# Fitting a minibinder to a Prevotellaceae N-acetyltransferase

A protein surface that mixes acidic side chains, nonpolar groups and exposed backbone makes competing demands on a partner. Covering the nonpolar groups releases water favorably, but any polar group buried alongside them needs a replacement for the water it loses. An N-acetyltransferase from Prevotellaceae poses this problem to a 67-residue minibinder.

Target sequence: MENSKNPQIKLRAMEPEDLEFMYGVENDDRLWNVGVTNVPYSRSMLLDYITSTTGDIFADKQVRLMIDNEVGETIGMVDLMDFSPIHRRAELGLVIRKEYRGRGYASAVLDKIADYGRKVIHLHQIYAIVPEHNEKCIKVLELSDFQKTTRLNAWLFDGKKYSDAIFFQKFL

Starting binder: SAEERFRELAERLRERYPEWRLVRVRPPRRAPPPTSNEWYAIFERSDGSLLLVRWNADTDDAKIFEL

Computed backbone of the complex, before any changes:
Amino acid sequence: MENSKNPQIKLRAMEPEDLEFMYGVENDDRLWNVGVTNVPYSRSMLLDYITSTTGDIFADKQVRLMIDNEVGETIGMVDLMDFSPIHRRAELGLVIRKEYRGRGYASAVLDKIADYGRKVIHLHQIYAIVPEHNEKCIKVLELSDFQKTTRLNAWLFDGKKYSDAIFFQKFL
Amino acid sequence: SAEERFRELAERLRERYPEWRLVRVRPPRRAPPPTSNEWYAIFERSDGSLLLVRWNADTDDAKIFEL
């Protein structure tokens, strides 16, 4: 039973004005990103991405939404990617800027993106693949009713060694 | 049409600033809501820096942003 109020957030489409924010965030590949490559994007590549996407997950097979707090600050991004319309599932990615972490924003975003997936996209499930050592991400997902369903052995390579990932699912 | 008016704006900018190279045009988004009546032209200057020109087809306002 949830006894506290989550902070208010809004999800919105990417716009070209988001380029510098995204450039800064994409070069910080910490903790909350699952399935995102570690190859940083140039500003030119990010601008092409922002301007070429339609915003329709059925056309693009992914969608990125910007996260704004109550005072209009952009605090992060949430992705639904690897979308399968036949199987009604998508992979979740989430990034919250360092200065906004630990304030309940991640939980608020997870509630909003689940609702968006349920009501707008009509997804059956969303899933996340999380490095085994990312204790904060694991805790937030568990508190948001994601279920740890399997371990992916030697899933992640950091250039020197392999490590396991945890597969989480939330049914909508 | 809004597309014709936008082309005229972009042409005037190229005539006034011949060193600006038009890199990309982004017409208004149709999804997700809320939708936008804003057109973007992205220019590259000779030093490689980028400029965004945002034009609102409803108000005829244009703004230039440096990236």

All structures here are computed, so every effect on binding is a prediction rather than a measurement. Each candidate is made from the current lead, initially the starting binder, which has no reliably modeled position on the target.

## R24K and F65R

The R24K/F65R variant is predicted to be a better binder than the starting design and becomes the current lead. A defined complex emerges, with K24 on the binder's first strand against target T51, and R65 on its fourth against target E17. Arginine plausibly suits that acidic neighbor better than phenylalanine, but either mutation could be responsible.

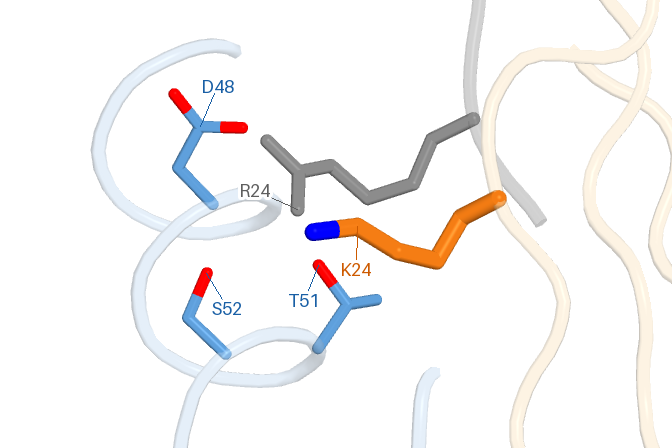
R24K beside target D48, T51 and S52, with the old side chain gray, the new one orange and target residues blue. In every panel, a dashed line is a polar contact in that particular model; the description keeps to bonds found in a majority of the models.

## R26L

The sequence containing R26L is predicted to bind more loosely than the current lead and is dropped. On the first strand, binder R26 hydrogen-bonds to the backbone of target T51 and T53. Leucine rests against T51, but its side chain cannot donate hydrogen bonds, a likely cost. Among other rearrangements, binder Y40 gains a hydrogen bond to target E17, while binder R54 loses its salt bridge to target E15.

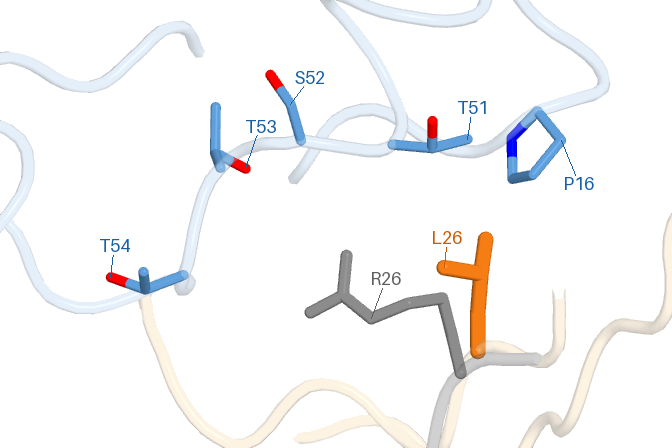
R26L with target P16 and T51 through T54.

## K24S

With K24S, the binder is expected to grip the target less well, so lysine stays. Binder K24 lies against target T51, whereas the serine candidate cannot be placed reliably. Serine may be too short to supply that contact.

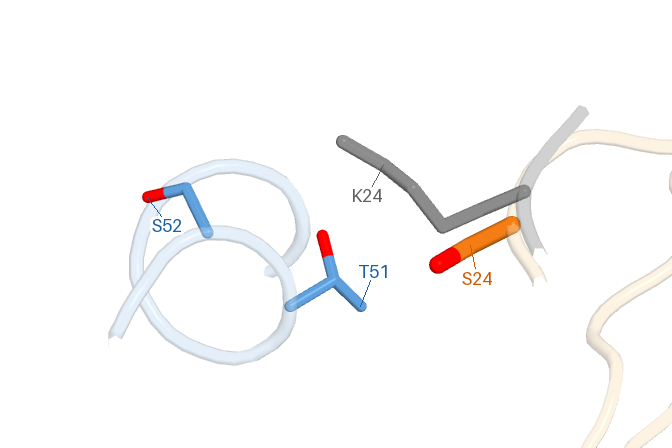
K24S near target T51 and S52.

## P34A and L52F

The P34A/L52F variant looks far worse than the current lead in prediction and is set aside. In the lead, binder loop residue P34 grazes target L11, and L52 on the binder's third strand covers target P16 and E17. The candidate has no dependable binding geometry. A more flexible loop, a bulkier strand residue or both could be the cause.

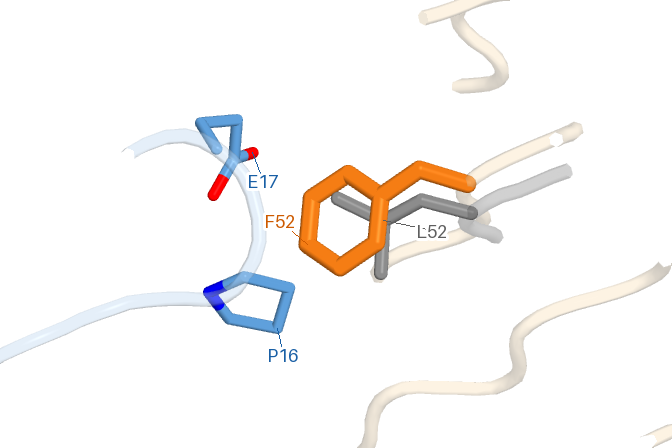
L52F beside target P16 and E17.

## L50Y

The sequence containing L50Y is predicted to bind more tightly and becomes the current lead. Leucine at this third-strand position contacts target L47; tyrosine keeps that contact and also reaches target L19 and R43. Its broad ring and polar tip plausibly suit a patch where nonpolar and charged side chains meet.

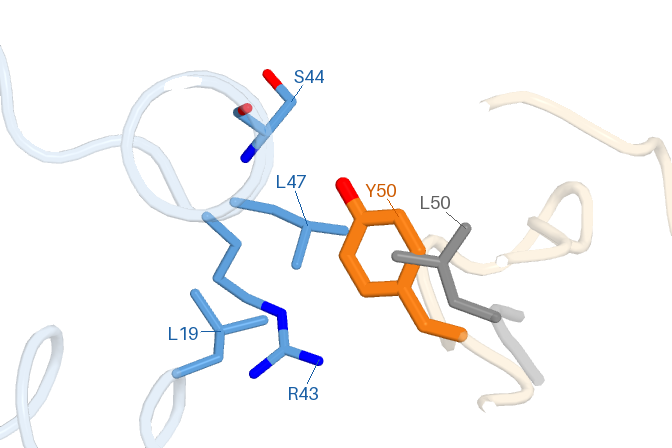
L50Y among target L19, R43, S44 and L47.

## P33V

With P33V, the modeled grip is about the same, and the lead is unchanged. Binder loop residue P33 has no persistent partner, while valine meets target Y116. Binder R29 gains hydrogen bonds to the backbone of target I50 and T53, and contact with target G55 passes from binder P32 to A31. These added contacts bring no evident advantage.

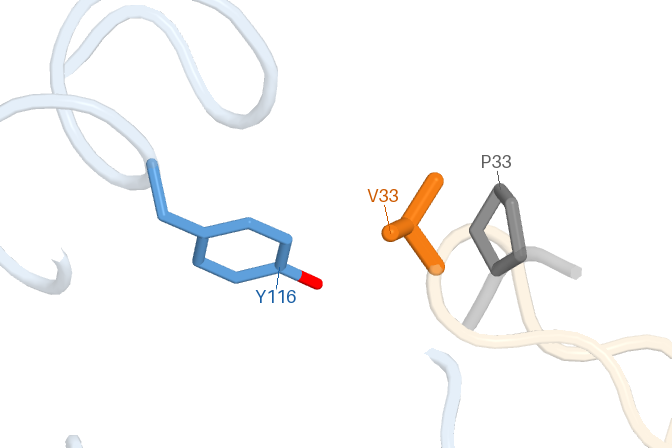
P33V next to target Y116.

## R54T

The R54T variant is predicted to be a far worse binder and is discarded. On the third strand, binder R54 forms a salt bridge with target E17. Threonine is short and neutral, and the candidate has no well-defined placement, suggesting that this charge pairing helps anchor the binder.

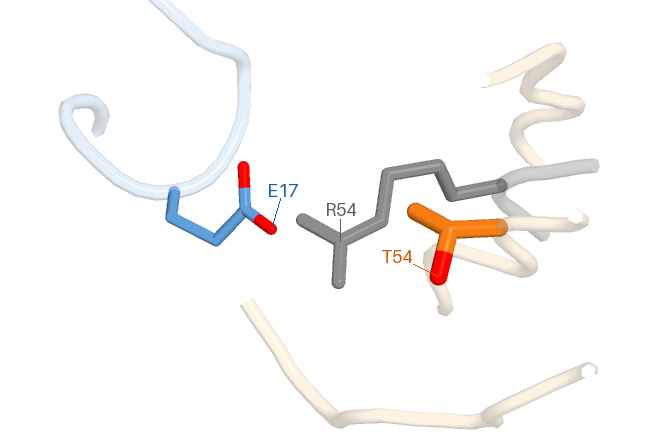
R54T with target E17.

## I42V and Y50L

The sequence containing I42V and Y50L is expected to bind far more loosely, so neither is kept. I42, on the binder's second strand, touches target P16 and L47, while binder Y50 spans target L19, R43 and L47. Shrinking both leaves no convincing complex. Reversing the earlier tyrosine gain probably contributes, but valine's share is unknown.

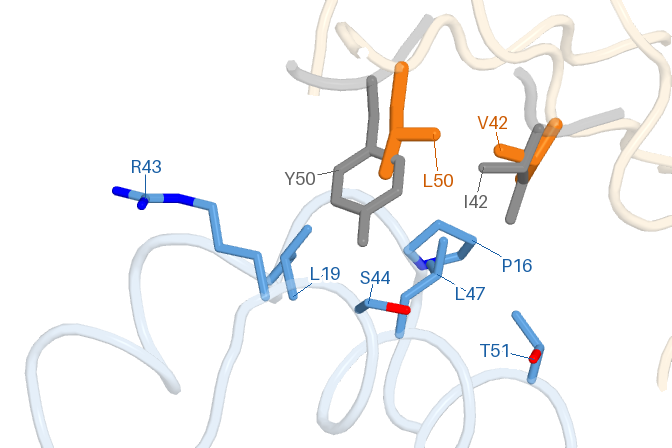
I42V and Y50L with target P16, L19, R43, S44, L47 and T51.

## R29E and L67I

With R29E and L67I, the binder's predicted hold is about the same, and the lead stands. Binder loop residue R29 loses its salt bridge to target E15, and glutamate finds no lasting partner. At the binder's C-terminus, isoleucine contacts target P16 where leucine met L19 and E20. The binder also shifts on the target, which may help it tolerate the charge reversal.

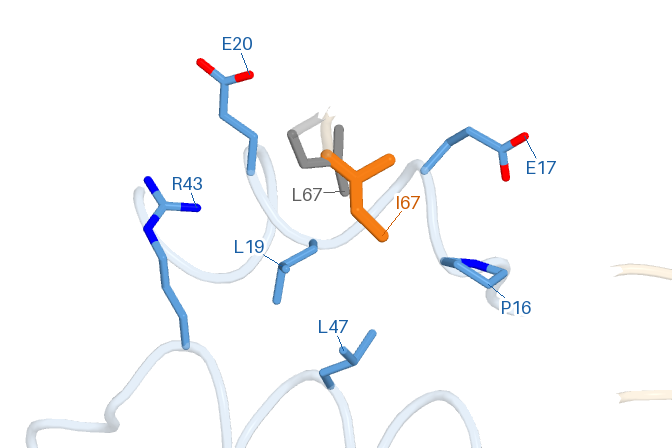
L67I with target P16, E17, L19, E20, R43 and L47.

## K24Q and R29N

The K24Q/R29N variant is modeled as a worse binder than the current lead and is not retained. Binder Q24 preserves the contact with target T51 and adds a hydrogen bond, but binder N29 only brushes the target's loops where arginine paired with target E15. Binder P32 also gains contacts with target Y116 and V120. The lost salt bridge is an incomplete explanation, since the preceding candidate loses it without penalty.

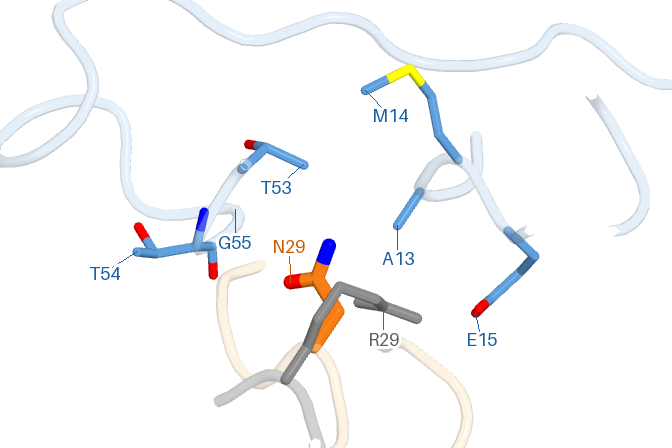
R29N near target A13 through E15 and T53 through G55.

## R29Y and Y50H

The sequence containing R29Y and Y50H is computed to bind far more loosely and is dropped. Binder Y29 gives up the salt bridge to target E15 without a stable replacement. Binder H50 retains target L47 but no longer reaches L19 or R43. Reduced coverage by the smaller ring may matter, although the two effects cannot be separated.

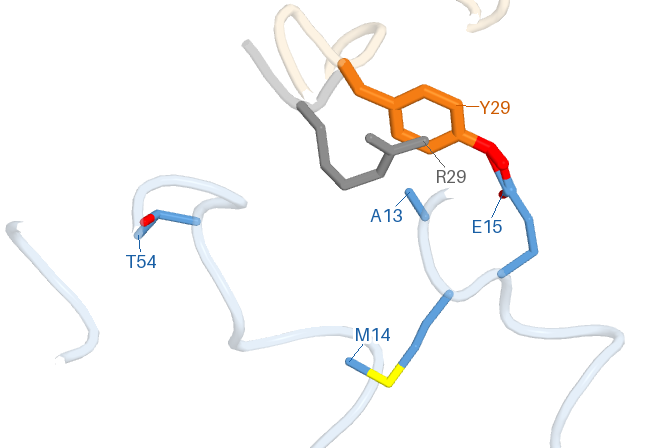
R29Y near target A13, M14, E15 and T54.

## L52F

With L52F alone, the predicted grip weakens, so leucine stays. Phenylalanine keeps leucine's contacts with target P16 and E17 and adds target L47. The contacts alone do not explain the decline; a rigid aromatic ring may fit this space less comfortably.

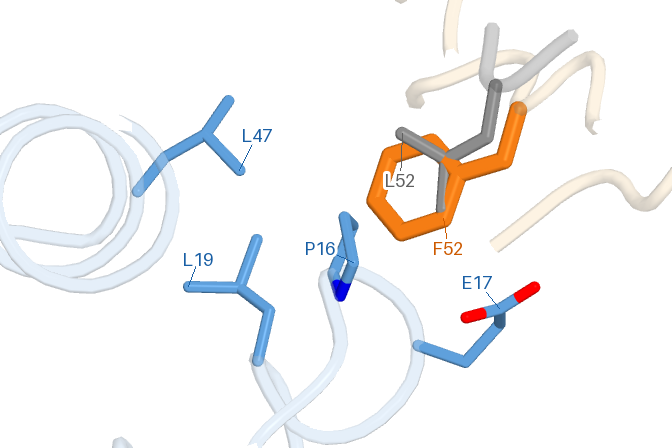
L52F among target P16, E17, L19 and L47.

## R26I and L67R

The R26I/L67R variant is predicted to be far worse than the current lead and is set aside. In the lead, binder R26 pairs with target E15 and lies against T51, while binder L67 meets target L19 and E20. The candidate cannot be positioned with confidence. Removing a charge from one site and introducing one beside a target leucine could each contribute.

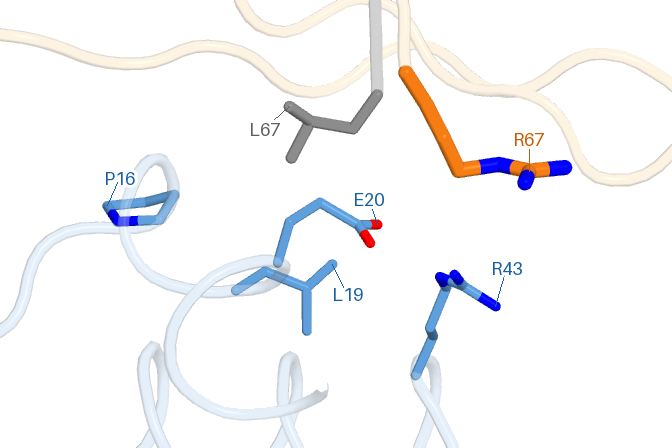
L67R beside target P16, L19, E20 and R43.

## L52Y

The sequence containing L52Y is expected to bind much more loosely and is discarded. Binder L52 sits against target P16 and E17, but tyrosine yields no reliable arrangement. Together with L52F, this suggests that aromatic bulk fits poorly here, with burial of the hydroxyl perhaps adding a cost.

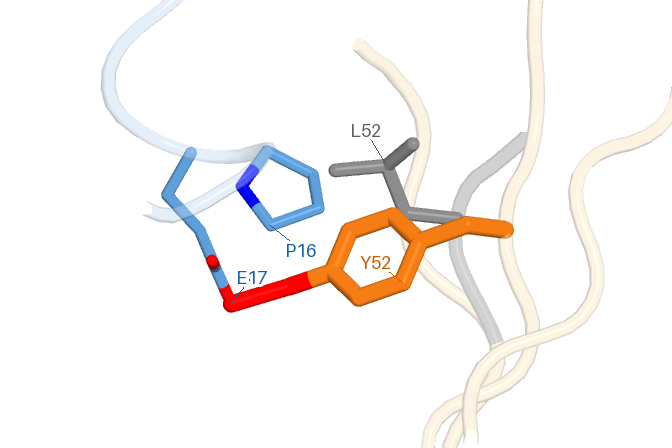
L52Y with target P16 and E17.

## Y40V and L52K

With Y40V and L52K, the modeled grip is far worse, and neither mutation is kept. Binder Y40, on the second strand, and binder L52 both cover target P16 and E17, with the tyrosine also hydrogen-bonding to E17. No trustworthy complex remains after the change. Any attraction between lysine and that glutamate apparently fails to compensate for replacing the two side chains.

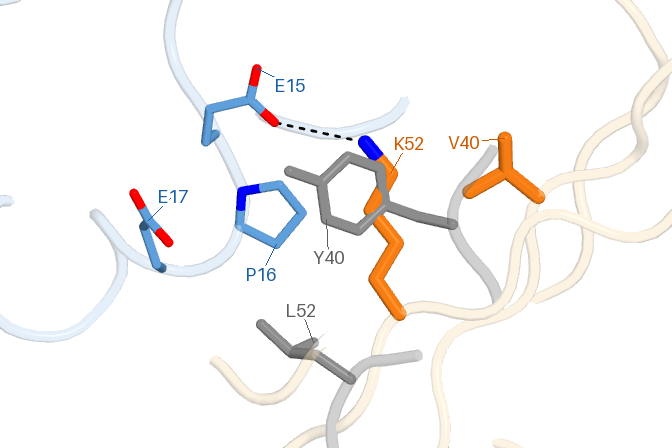
Y40V and L52K near target E15, P16 and E17.

## P33V and K63R

The P33V/K63R variant is predicted to be a far better binder and becomes the current lead. Neither original residue has a consistent target contact. Binder V33 now nestles among target R12, A13, L65 and Y116, while R63 on the binder's fourth strand only skims target E17. The surrounding loop engages too: binder P32 meets target V120, binder P34 forms a backbone-to-backbone hydrogen bond with target A13, and the backbone of binder S36 bonds to target E15.

Because P33V alone changes little on the same lead, K63R matters in this combination. Its light contact does not explain why, and whether it would help without valine is untested.

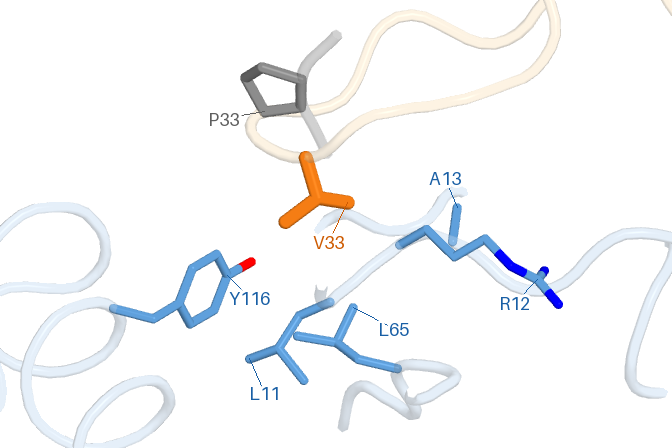
P33V among target L11, R12, A13, L65 and Y116.

## R26F

The sequence containing R26F is predicted to bind far more loosely, so arginine stays. Phenylalanine lies against target P16 and T51 but forfeits arginine's hydrogen bond to the T51 backbone. Although binder K24 and S36 gain hydrogen bonds, binder R54 loses its salt bridge to target E15, as it does with R26L. Arginine at binder position 26 may therefore support a wider polar network.

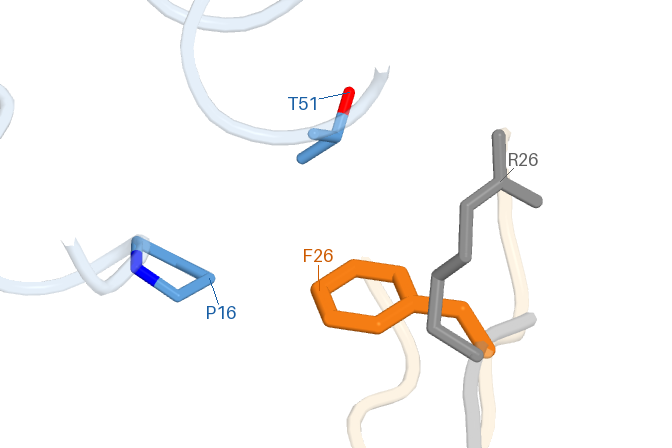
R26F beside target P16 and T51.

## The resulting design

The best design overall carries R24K, P33V, L50Y, K63R and F65R. It has a confidently modeled interface and is predicted to bind far better than the starting binder.

Final binder: SAEERFRELAERLRERYPEWRLVKVRPPRRAPVPTSNEWYAIFERSDGSYLLVRWNADTDDARIREL

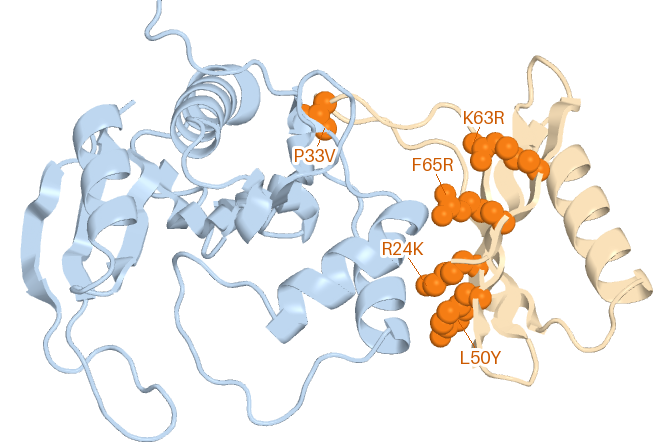
The final complex, with the target pale blue, the binder pale orange and side chains that differ from the start as orange spheres.

## What this target asks of a binder

The predictions favor closely fitted packing around target P16, L19 and L47, supplied by binder Y40, I42, Y50, L52 and L67. Size preferences are local: tyrosine outperforms leucine at binder position 50, although it retains only the target L47 contact in the final model, whereas leucine outperforms both aromatics tried at position 52.

Around this patch, the models favor long, basic side chains. Binder R54 pairs with target E15 and E17, binder R65 lies against E17, and binder K24 and R26 engage target T51. In the binder's loop, P32, V33 and P34 provide packing, while P34 and S36 add backbone hydrogen bonds; valine's advantage appears only alongside binder R63. Binder R29 bonds to target backbone but seems more replaceable.

The predictions argue against nonpolar replacements for binder R26, aromatic rings at position 52, and short side chains at positions 24 and 54. Paired mutations that shrink binder Y40, I42 or Y50 also fare badly, though their individual costs are less certain.